Mutational variants of a minibinder against an SH3 beta-barrel fold-containing protein

The target is an SH3 beta-barrel fold-containing protein from Xanthocytophaga.

Target sequence: MKALSNFRLLVMQKAWNLVKETGITLAQALKDAWALVKLQAVKALMKLGAVLVTFRKVDGTVTTRKATRKMDLIPAEKHPKYPARENEYIWVLPFFDTEKQAWRSLKAENLISFSIL

Starting binder sequence: NSPYEALNQILKGVLSRQLAKHFKKNPGASRAERRAEARRLAKIRRKAAAIMAEDFLSNPGARSYFQ

Folding the sequences together gives this model.
Amino acid sequence: MKALSNFRLLVMQKAWNLVKETGITLAQALKDAWALVKLQAVKALMKLGAVLVTFRKVDGTVTTRKATRKMDLIPAEKHPKYPARENEYIWVLPFFDTEKQAWRSLKAENLISFSIL
Amino acid sequence: NSPYEALNQILKGVLSRQLAKHFKKNPGASRAERRAEARRLAKIRRKAAAIMAEDFLSNPGARSYFQ
């Protein structure tokens, strides 16, 4: 309870900062803050292996991809040239699509669900 | 009361629902198979929570966007 309360307080703080910076409603800011938390969970799971991610594409269609960020699962010639951890844009998560064999991006707002393999 | 514990509980909820859904679709799975899958997911959960806690709390980009 108290550990969850501290984490929920952090999410609330992020939501209030979003309201201050962008002028959106608190309801929308809370939704966005939780979307970011879910995206970070997916990022961590992708470092450990393959993850099925279901998300909305730009054209509005829903798709599911087998995604990873674990370098052992990515062909060497497809590895990124350098990690950009310090300057990573937190609302977008790059991932390697193991079936399409290409790097893709996932926006926090478009993440619908995920499961591990 | 660490961030790790909070993240661990959130992931536990997500993965517990995944586990329940999986065996609802496969009701013939043995008790041993159910325990093995639960142990596998629990191990992944704990590792992911540790990574997420490190990334979330120490990522300057995440904090700078909200301050």
């Amino acid at each position: 309870m108290k550990a969850l309360s501290n984490f929920r307080l952090l999410v609330m703080q992020k939501a209030w900062n979003l309201v201050k910076e962008t002028g959106i409603t608190l309801a929308q800011a809370l939704k966005d803050a939780w979307a970011l938390v879910k995206l970070q969970a997916v990022k961590a799971l992708m470092k450990l292996g393959a993850v099925l991610v279901t998300f909305r594409k730009v054209d509005g269609t829903v798709t599911t991809r087998k995604a990873t960020r674990k370098m052992d699962l990515i062909p060497a010639e497809k590895h990124p040239k350098y990690p950009a951890r310090e300057n990573e844009y937190i609302w977008v998560l790059p991932f390697f699509d193991t079936e399409k064999q290409a790097w893709r991006s996932l926006k926090a707002e478009n993440l619908i669900s995920f499961s591990i393999l | 009361n660490s961030p790790y514990e909070a993240l661990n509980q959130i992931l536990k909820g997500v993965l517990s629902r995944q586990l329940a859904k999986h065996f609802k679709k496969n009701p013939g799975a043995s008790r041993a198979e159910r325990r093995a899958e639960a142990r596998r997911l629990a191990k992944i959960r704990r590792k992911a929570a540790a990574i997420m806690a490190e990334d979330f709390l120490s990522n300057p980009g995440a904090r700078s966007y909200f301050q």

All structures are modeled, and every binding outcome is a prediction drawn from the modeled interface rather than a measurement.

(1) The Ala6Trp+Gln18Phe variant, set against the starting design, is predicted to be a roughly equivalent binder. In the binder's first helix, Trp6 loses the contact alanine makes with target Phe7. Phe18 trades a hydrogen bond to the backbone of target Ile116 for packing against target Val37, Lys38, Ala41 and Phe114. The binder shifts, and gains may offset losses. The starting design remains the current lead.

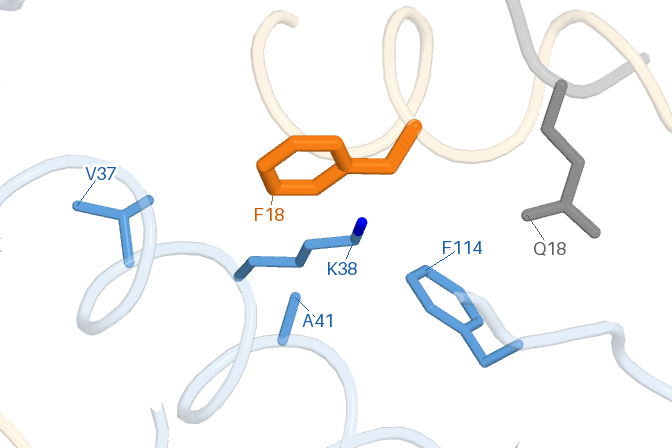
Gln18Phe with the old binder overlaid on the new pose, showing the old side chain in gray, the new in orange and target Val37, Lys38, Ala41 and Phe114 in blue. Only one of the repeated predictions is pictured each time, with dashes for its possible hydrogen bonds; the text counts only contacts that most of the models share.

(2) The Ile44Gln+Lys47Leu substitution reduces predicted affinity. Both positions, in the binder's second helix, keep their respective partners, target Ile116 and Leu48, so the contacts alone do not explain the decline. A polar amide may suit the hydrocarbon side chain of target Ile116 less well than isoleucine does.

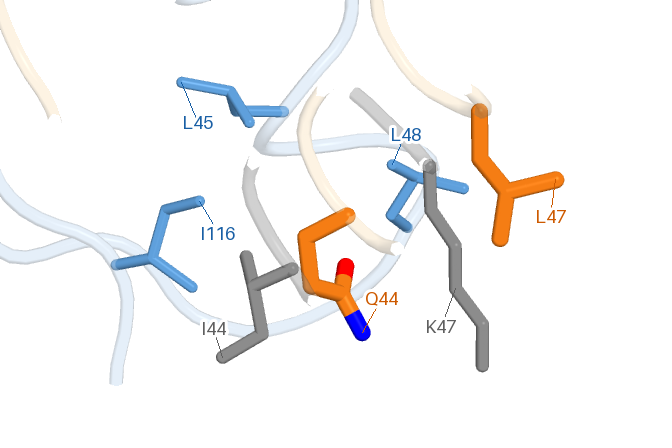
Ile44Gln+Lys47Leu beside target Leu45, Leu48 and Ile116.

(3) The binder with Ala6Phe+Ala48Tyr is expected to bind far less avidly than the current lead. The two alanines, one on each helix, rest against target Phe7 and Leu45, respectively. With aromatic rings in their place, the binder cannot be positioned reliably, so crowding is plausible but cannot be traced to particular contacts.

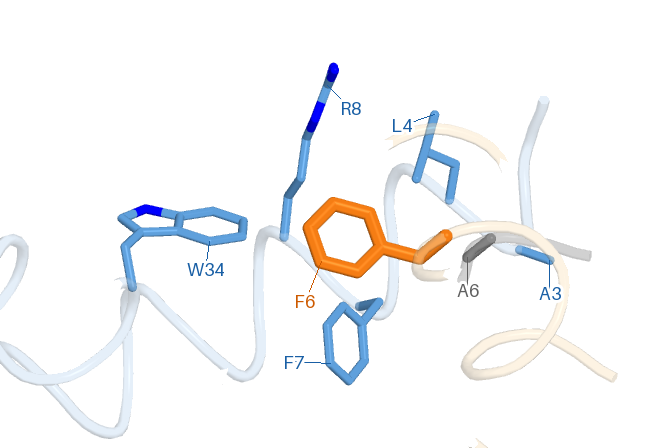
Ala6Phe with target Ala3, Leu4, Phe7, Arg8 and Trp34.

(4) The Gln9Ala+Ala62Phe variant is modeled as a far stronger binder than the current lead. In the first helix, Ala9 meets target Leu4, whereas glutamine has no stable partner. In the binder's C-terminal loop, Phe62 lies against target Gln40, whereas alanine only grazes target Ile90. Binder Tyr65 and Phe66 also gain contacts with target Ala33 and Val11. Added nonpolar packing probably helps, though neither mutation is tested alone. Both are carried forward.

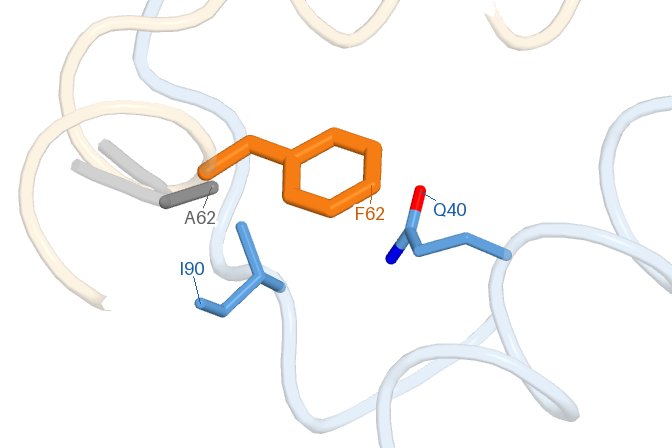
Ala62Phe with target Gln40 and Ile90.

(5) The Ile10Leu+Gln18His substitution lowers computed affinity. Binder Ile10 sits against target Phe7 and Trp34, but leucine only skims target Val37 and Ala41, and binder Ala9 leaves target Leu4. His18 preserves the hydrogen bond to the target Ile116 backbone, which suggests that looser packing around position 10 contributes to the loss.

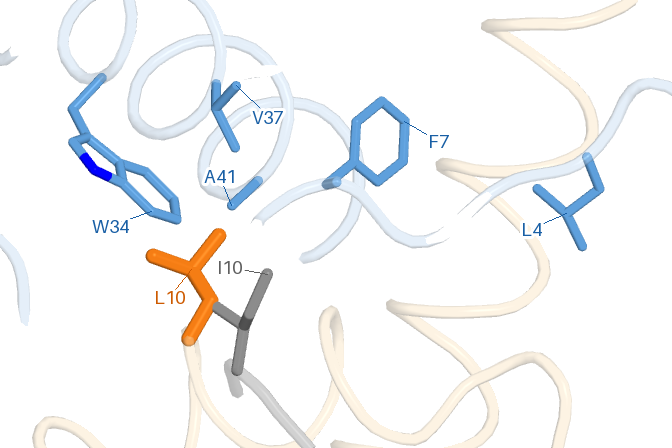
Ile10Leu among target Phe7, Trp34, Val37 and Ala41.

(6) The binder with Ala48Trp+Phe66Ala is predicted to bind much less avidly than the current lead. Trp48 reaches beyond target Leu45 to Ala44, Phe114 and Ile116, and hydrogen-bonds to the target Ala41 backbone. In the loop, Ala66 gives up the ring's contacts with target Leu10, Val11 and Lys14. The binder shifts and sheds contacts on both helices, so tryptophan's wider reach may come at the expense of overall fit.

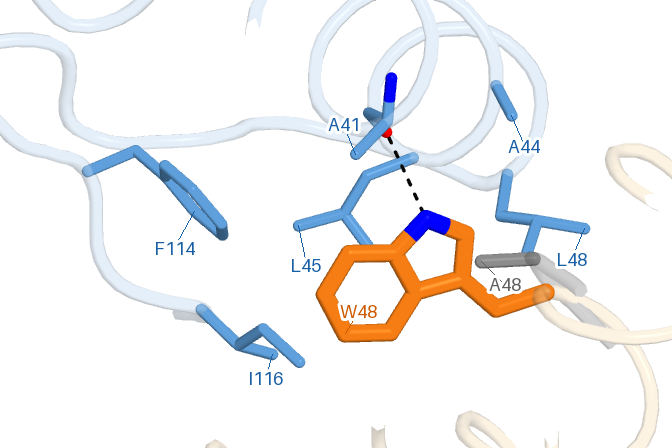
Ala48Trp with target Ala41, Ala44, Leu45, Phe114 and Ile116.

(7) The Gln18His+Phe66Met variant, compared with the current lead, is a much weaker binder in the model. His18 again keeps the backbone hydrogen bond to target Ile116. Met66 touches target Gln13 instead of Leu10, Val11 and Lys14, and neighboring binder Tyr65 loses its hydrogen bond to target Lys14 and its packing with target Ala33. A flexible side chain may hold the loop less well than a ring.

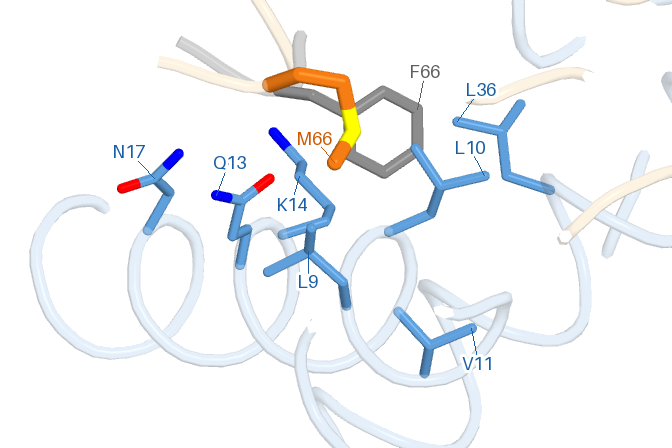
Phe66Met near target Leu10, Val11, Gln13 and Lys14.

(8) The Lys47Arg+Asp55Gly substitution reduces modeled affinity. Binder Arg47 retains both the positive charge and the contact with target Leu48, while Gly55 removes a salt bridge to the target's Lys47. Losing that ion pair, together with glycine's tendency to destabilize a helix, is the likelier explanation.

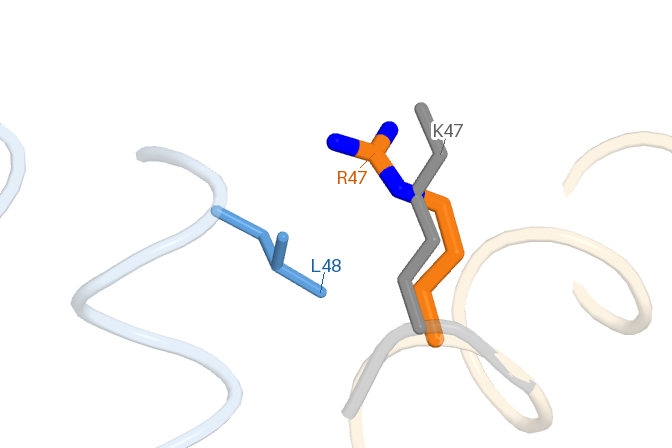
Lys47Arg beside target Leu48.

(9) The binder with Ala6Met+Met52Thr is expected to bind far less avidly than the current lead. Position 6 moves from target Phe7 to Leu10. In the second helix, Met52 spans target Gln40, Ala41 and Ala44, a surface the shorter, polar threonine hardly reaches. Binder Leu7, Ala9 and Phe66 also lose contacts, suggesting a disturbance that spreads beyond the mutated sites.

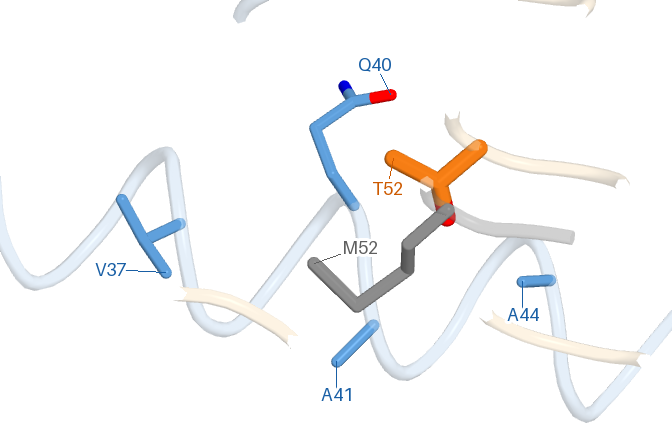
Met52Thr with target Val37, Gln40, Ala41 and Ala44.

(10) The Asn1Gln+Ala48Val variant is predicted to be a weaker binder than the current lead. The binder's first residue only brushes the target in either form. Val48 keeps target Leu45 and adds Ala41 and Ala44, yet binder Ala6 and Ala9 part from target Phe7 and Leu4. As with tyrosine and tryptophan, extra bulk at position 48 may hinder close seating of the helices.

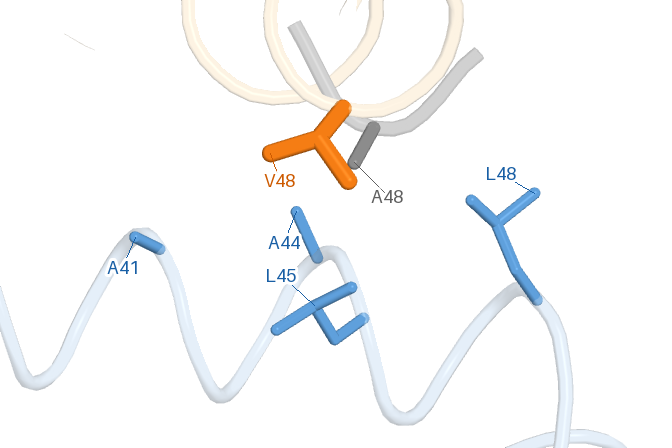
Ala48Val among target Ala41, Ala44, Leu45 and Leu48.

(11) The Arg40Met+Phe66Val substitution sharply reduces predicted affinity. Met40, in the second helix, cannot make arginine's hydrogen bond to the backbone of target Leu117. Val66 keeps target Lys14 but loses Leu10 and Val11. New contacts from binder Gln18, His22 and Phe56 apparently fail to compensate, and the result fits the earlier variants lacking the Phe66 ring.

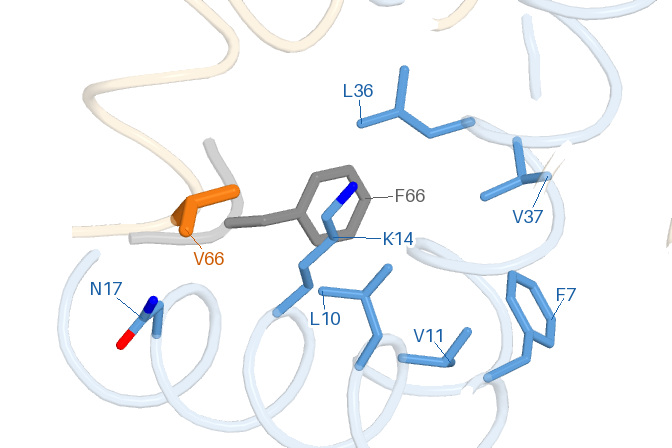
Phe66Val near target Phe7, Leu10, Val11 and Lys14.

(12) The binder with Ile10Phe+Glu37Leu is expected to bind more avidly than the current lead. Phe10 keeps target Trp34 and exchanges target Phe7 for Val37. In the second helix, Leu37 replaces an unengaged glutamate and meets target Leu117, as binder Leu19 and His22 now do. Enclosing this terminal leucine may outweigh the loss of the binder Arg40 hydrogen bond, although the larger ring at position 10 could also contribute. Both mutations enter the current lead.

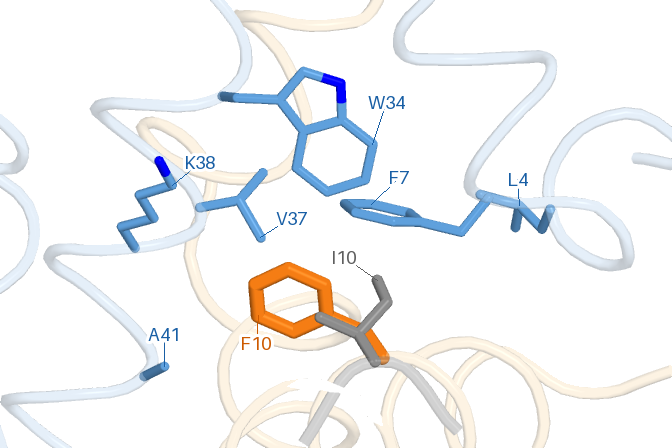
Ile10Phe with target Phe7, Trp34, Val37 and Lys38.

(13) The Leu41Val+Ile51Asn variant, set against the current lead, is computed to be a stronger binder. In the second helix, Val41 preserves contact with target Ile116 and Leu117, while Asn51 keeps target Ala44 but releases target Lys47 and Leu48. These local changes do not explain the gain. Smaller side chains may let the binder settle better, since its Pro3, Ala9 and Ala48 now reach target Phe7, Leu4 and Ala44, respectively. Both mutations are retained.

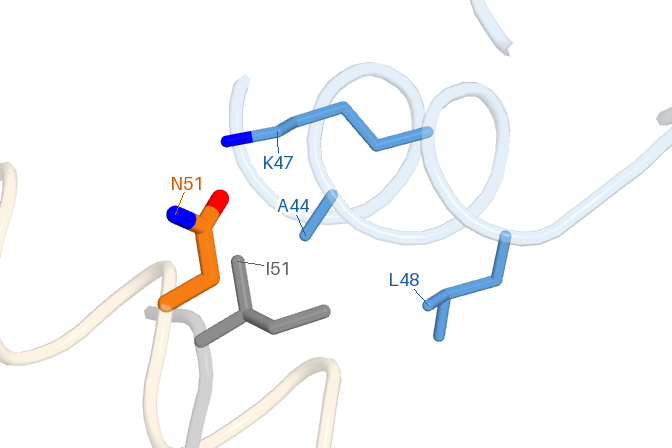
Ile51Asn beside target Ala44, Lys47 and Leu48.

(14) The Ala6Lys+His22Arg substitution greatly lowers modeled affinity. Lys6 stays on target Phe7 and swaps target Ala3 for Asn6, while Arg22, farther along the first helix, adds hydrogen bonds to the backbone of target Ile116 and Leu117. Binder Pro3, Ala9 and Leu19, however, lose their packing. The new polar bonds may be a poor exchange for those nonpolar contacts.

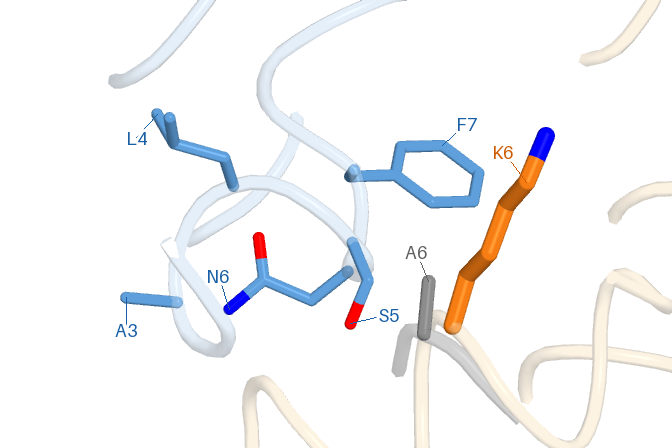
Ala6Lys with target Ala3, Leu4, Asn6 and Phe7.

(15) The binder with Leu37Tyr+Phe56Tyr is predicted to bind far less avidly than the current lead. Tyr37 makes only glancing contact with target Ile116 and Leu117, whereas leucine packs against the latter. Tyr56, also in the second helix, loses phenylalanine's contacts with target Val37 and Gln40. Either site may lack room, or a hydrogen-bonding partner, for a hydroxyl-bearing ring.

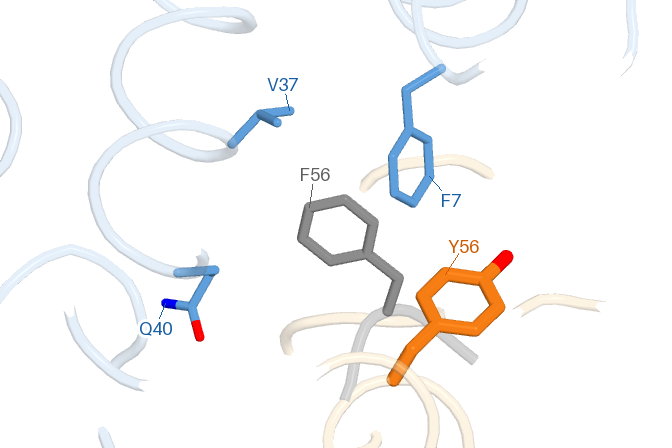
Phe56Tyr near target Phe7, Val37 and Gln40.

(16) The Lys47Ile+Phe66Asn variant is modeled as a much weaker binder than the current lead. Binder position 47 still touches target Leu48. In the current lead, Phe66 nestles among target Phe7, Val11, Ala33, Leu36 and Val37, whereas Asn66 has no lasting contact. A small amide is probably a poor match for this hydrophobic patch.

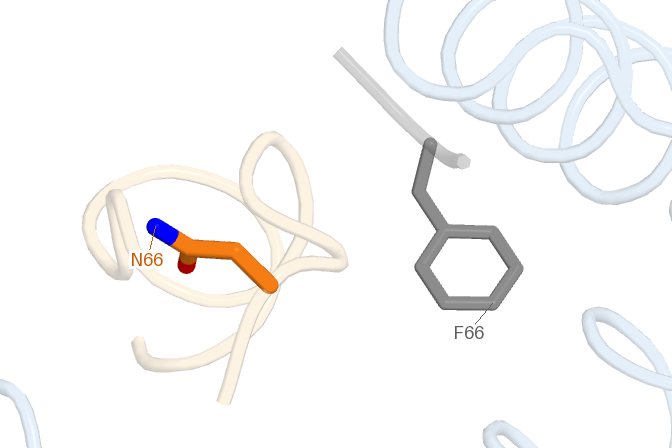
Phe66Asn with the old binder overlaid on the new pose and no target residue near enough to be drawn.

(17) The Pro60Asn+Arg63Glu substitution markedly reduces computed affinity. In the binder loop, Pro60 rests on target Asn87, which asparagine only grazes, and Glu63 loses arginine's marginal contact with target Lys14. These small changes hardly account for so large a decline. Proline's rigidity may help shape the loop, and the charge reversal may also matter.

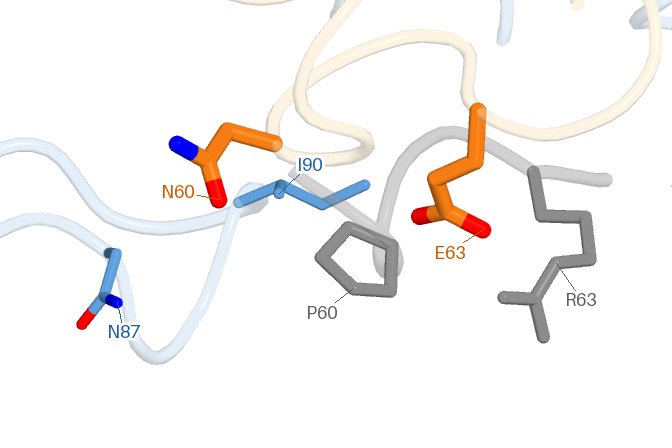
Pro60Asn+Arg63Glu near target Asn87 and Ile90, with the old binder overlaid on the new pose.

(18) The binder with Ala9Gln+Met52Val is expected to bind much less avidly than the current lead. Restoring Gln9 trades packing with target Leu4 for a faint contact with target Arg8. Val52 keeps target Gln40 and Ala41 but falls short of Val37. Like threonine, valine is short and beta-branched, and may lack the reach this site needs, though the reversion at position 9 could share responsibility.

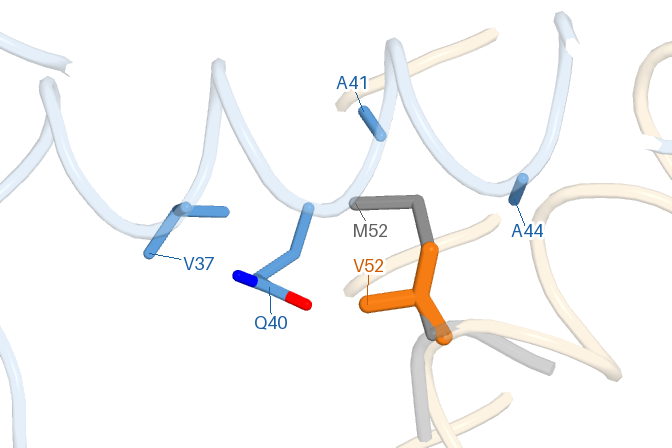
Met52Val with target Val37, Gln40, Ala41 and Ala44.

(19) The Glu5Val+Ala9Val variant, set against the current lead, is predicted to be a roughly equivalent binder. Early in the first helix, Val5 firms up glutamate's slight contact with target Ala3, and Val9 touches target Met1 as well as Leu4. Extra packing at the tip of the target chain may be worth little. Neither mutation is carried forward.

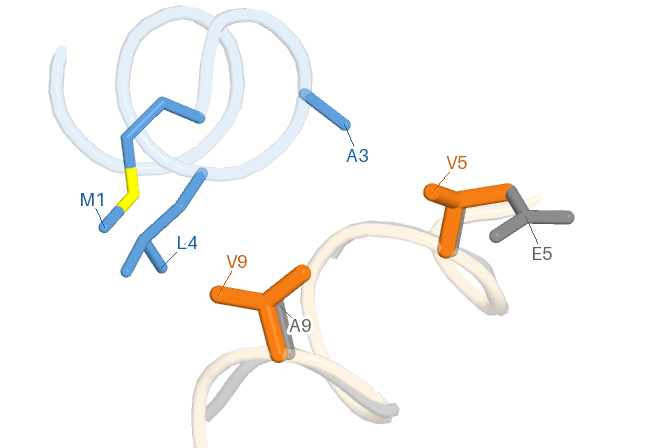
Glu5Val+Ala9Val beside target Met1, Ala3 and Leu4.

The best design overall is variant 13, which carries Gln9Ala+Ile10Phe+Glu37Leu+Leu41Val+Ile51Asn+Ala62Phe. Its interface is modeled with confidence, and it is predicted to bind far more strongly than the starting design.

Final binder sequence: NSPYEALNAFLKGVLSRQLAKHFKKNPGASRAERRALARRVAKIRRKAAANMAEDFLSNPGFRSYFQ

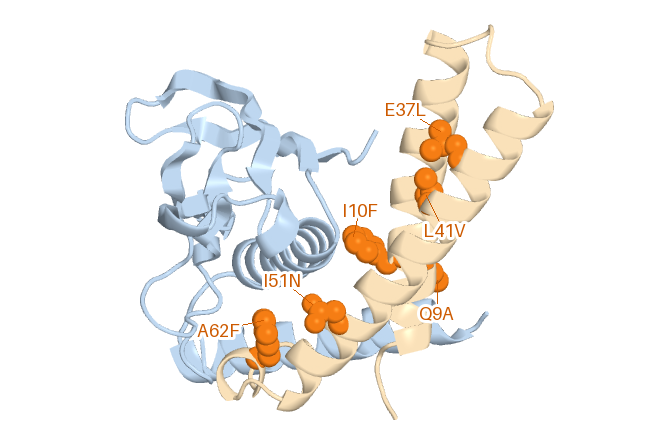
The final complex, with the target in pale blue, the binder in pale orange and side chains that differ from the start as orange spheres.

The predictions favor a largely nonpolar interface, although paired mutations leave each positional preference an inference. Against the target's helices, they favor aromatic rings at binder positions 10, 56, 62 and 66, the long side chain of Met52, and a small nonpolar residue at position 9. The case for Phe66 is the most consistent, since every replacement accompanies a large predicted loss. At the target's C terminus, they favor aliphatic binder residues at 37, 41 and 44 around target Ile116 and Leu117, with binder Gln18 hydrogen-bonding to the backbone. Binder Asp55, which pairs with target Lys43 in the final model, and Pro60 appear worth keeping, while position 51 accepts a polar asparagine.

The predictions disfavor enlarging binder Ala48, shortening Met52, and introducing tyrosine at 37 and 56 together. Alanine is also the safest choice at binder position 6, although a variant with tryptophan there holds level. Additional contacts at one site bring little predicted benefit when the binder's packing elsewhere comes loose.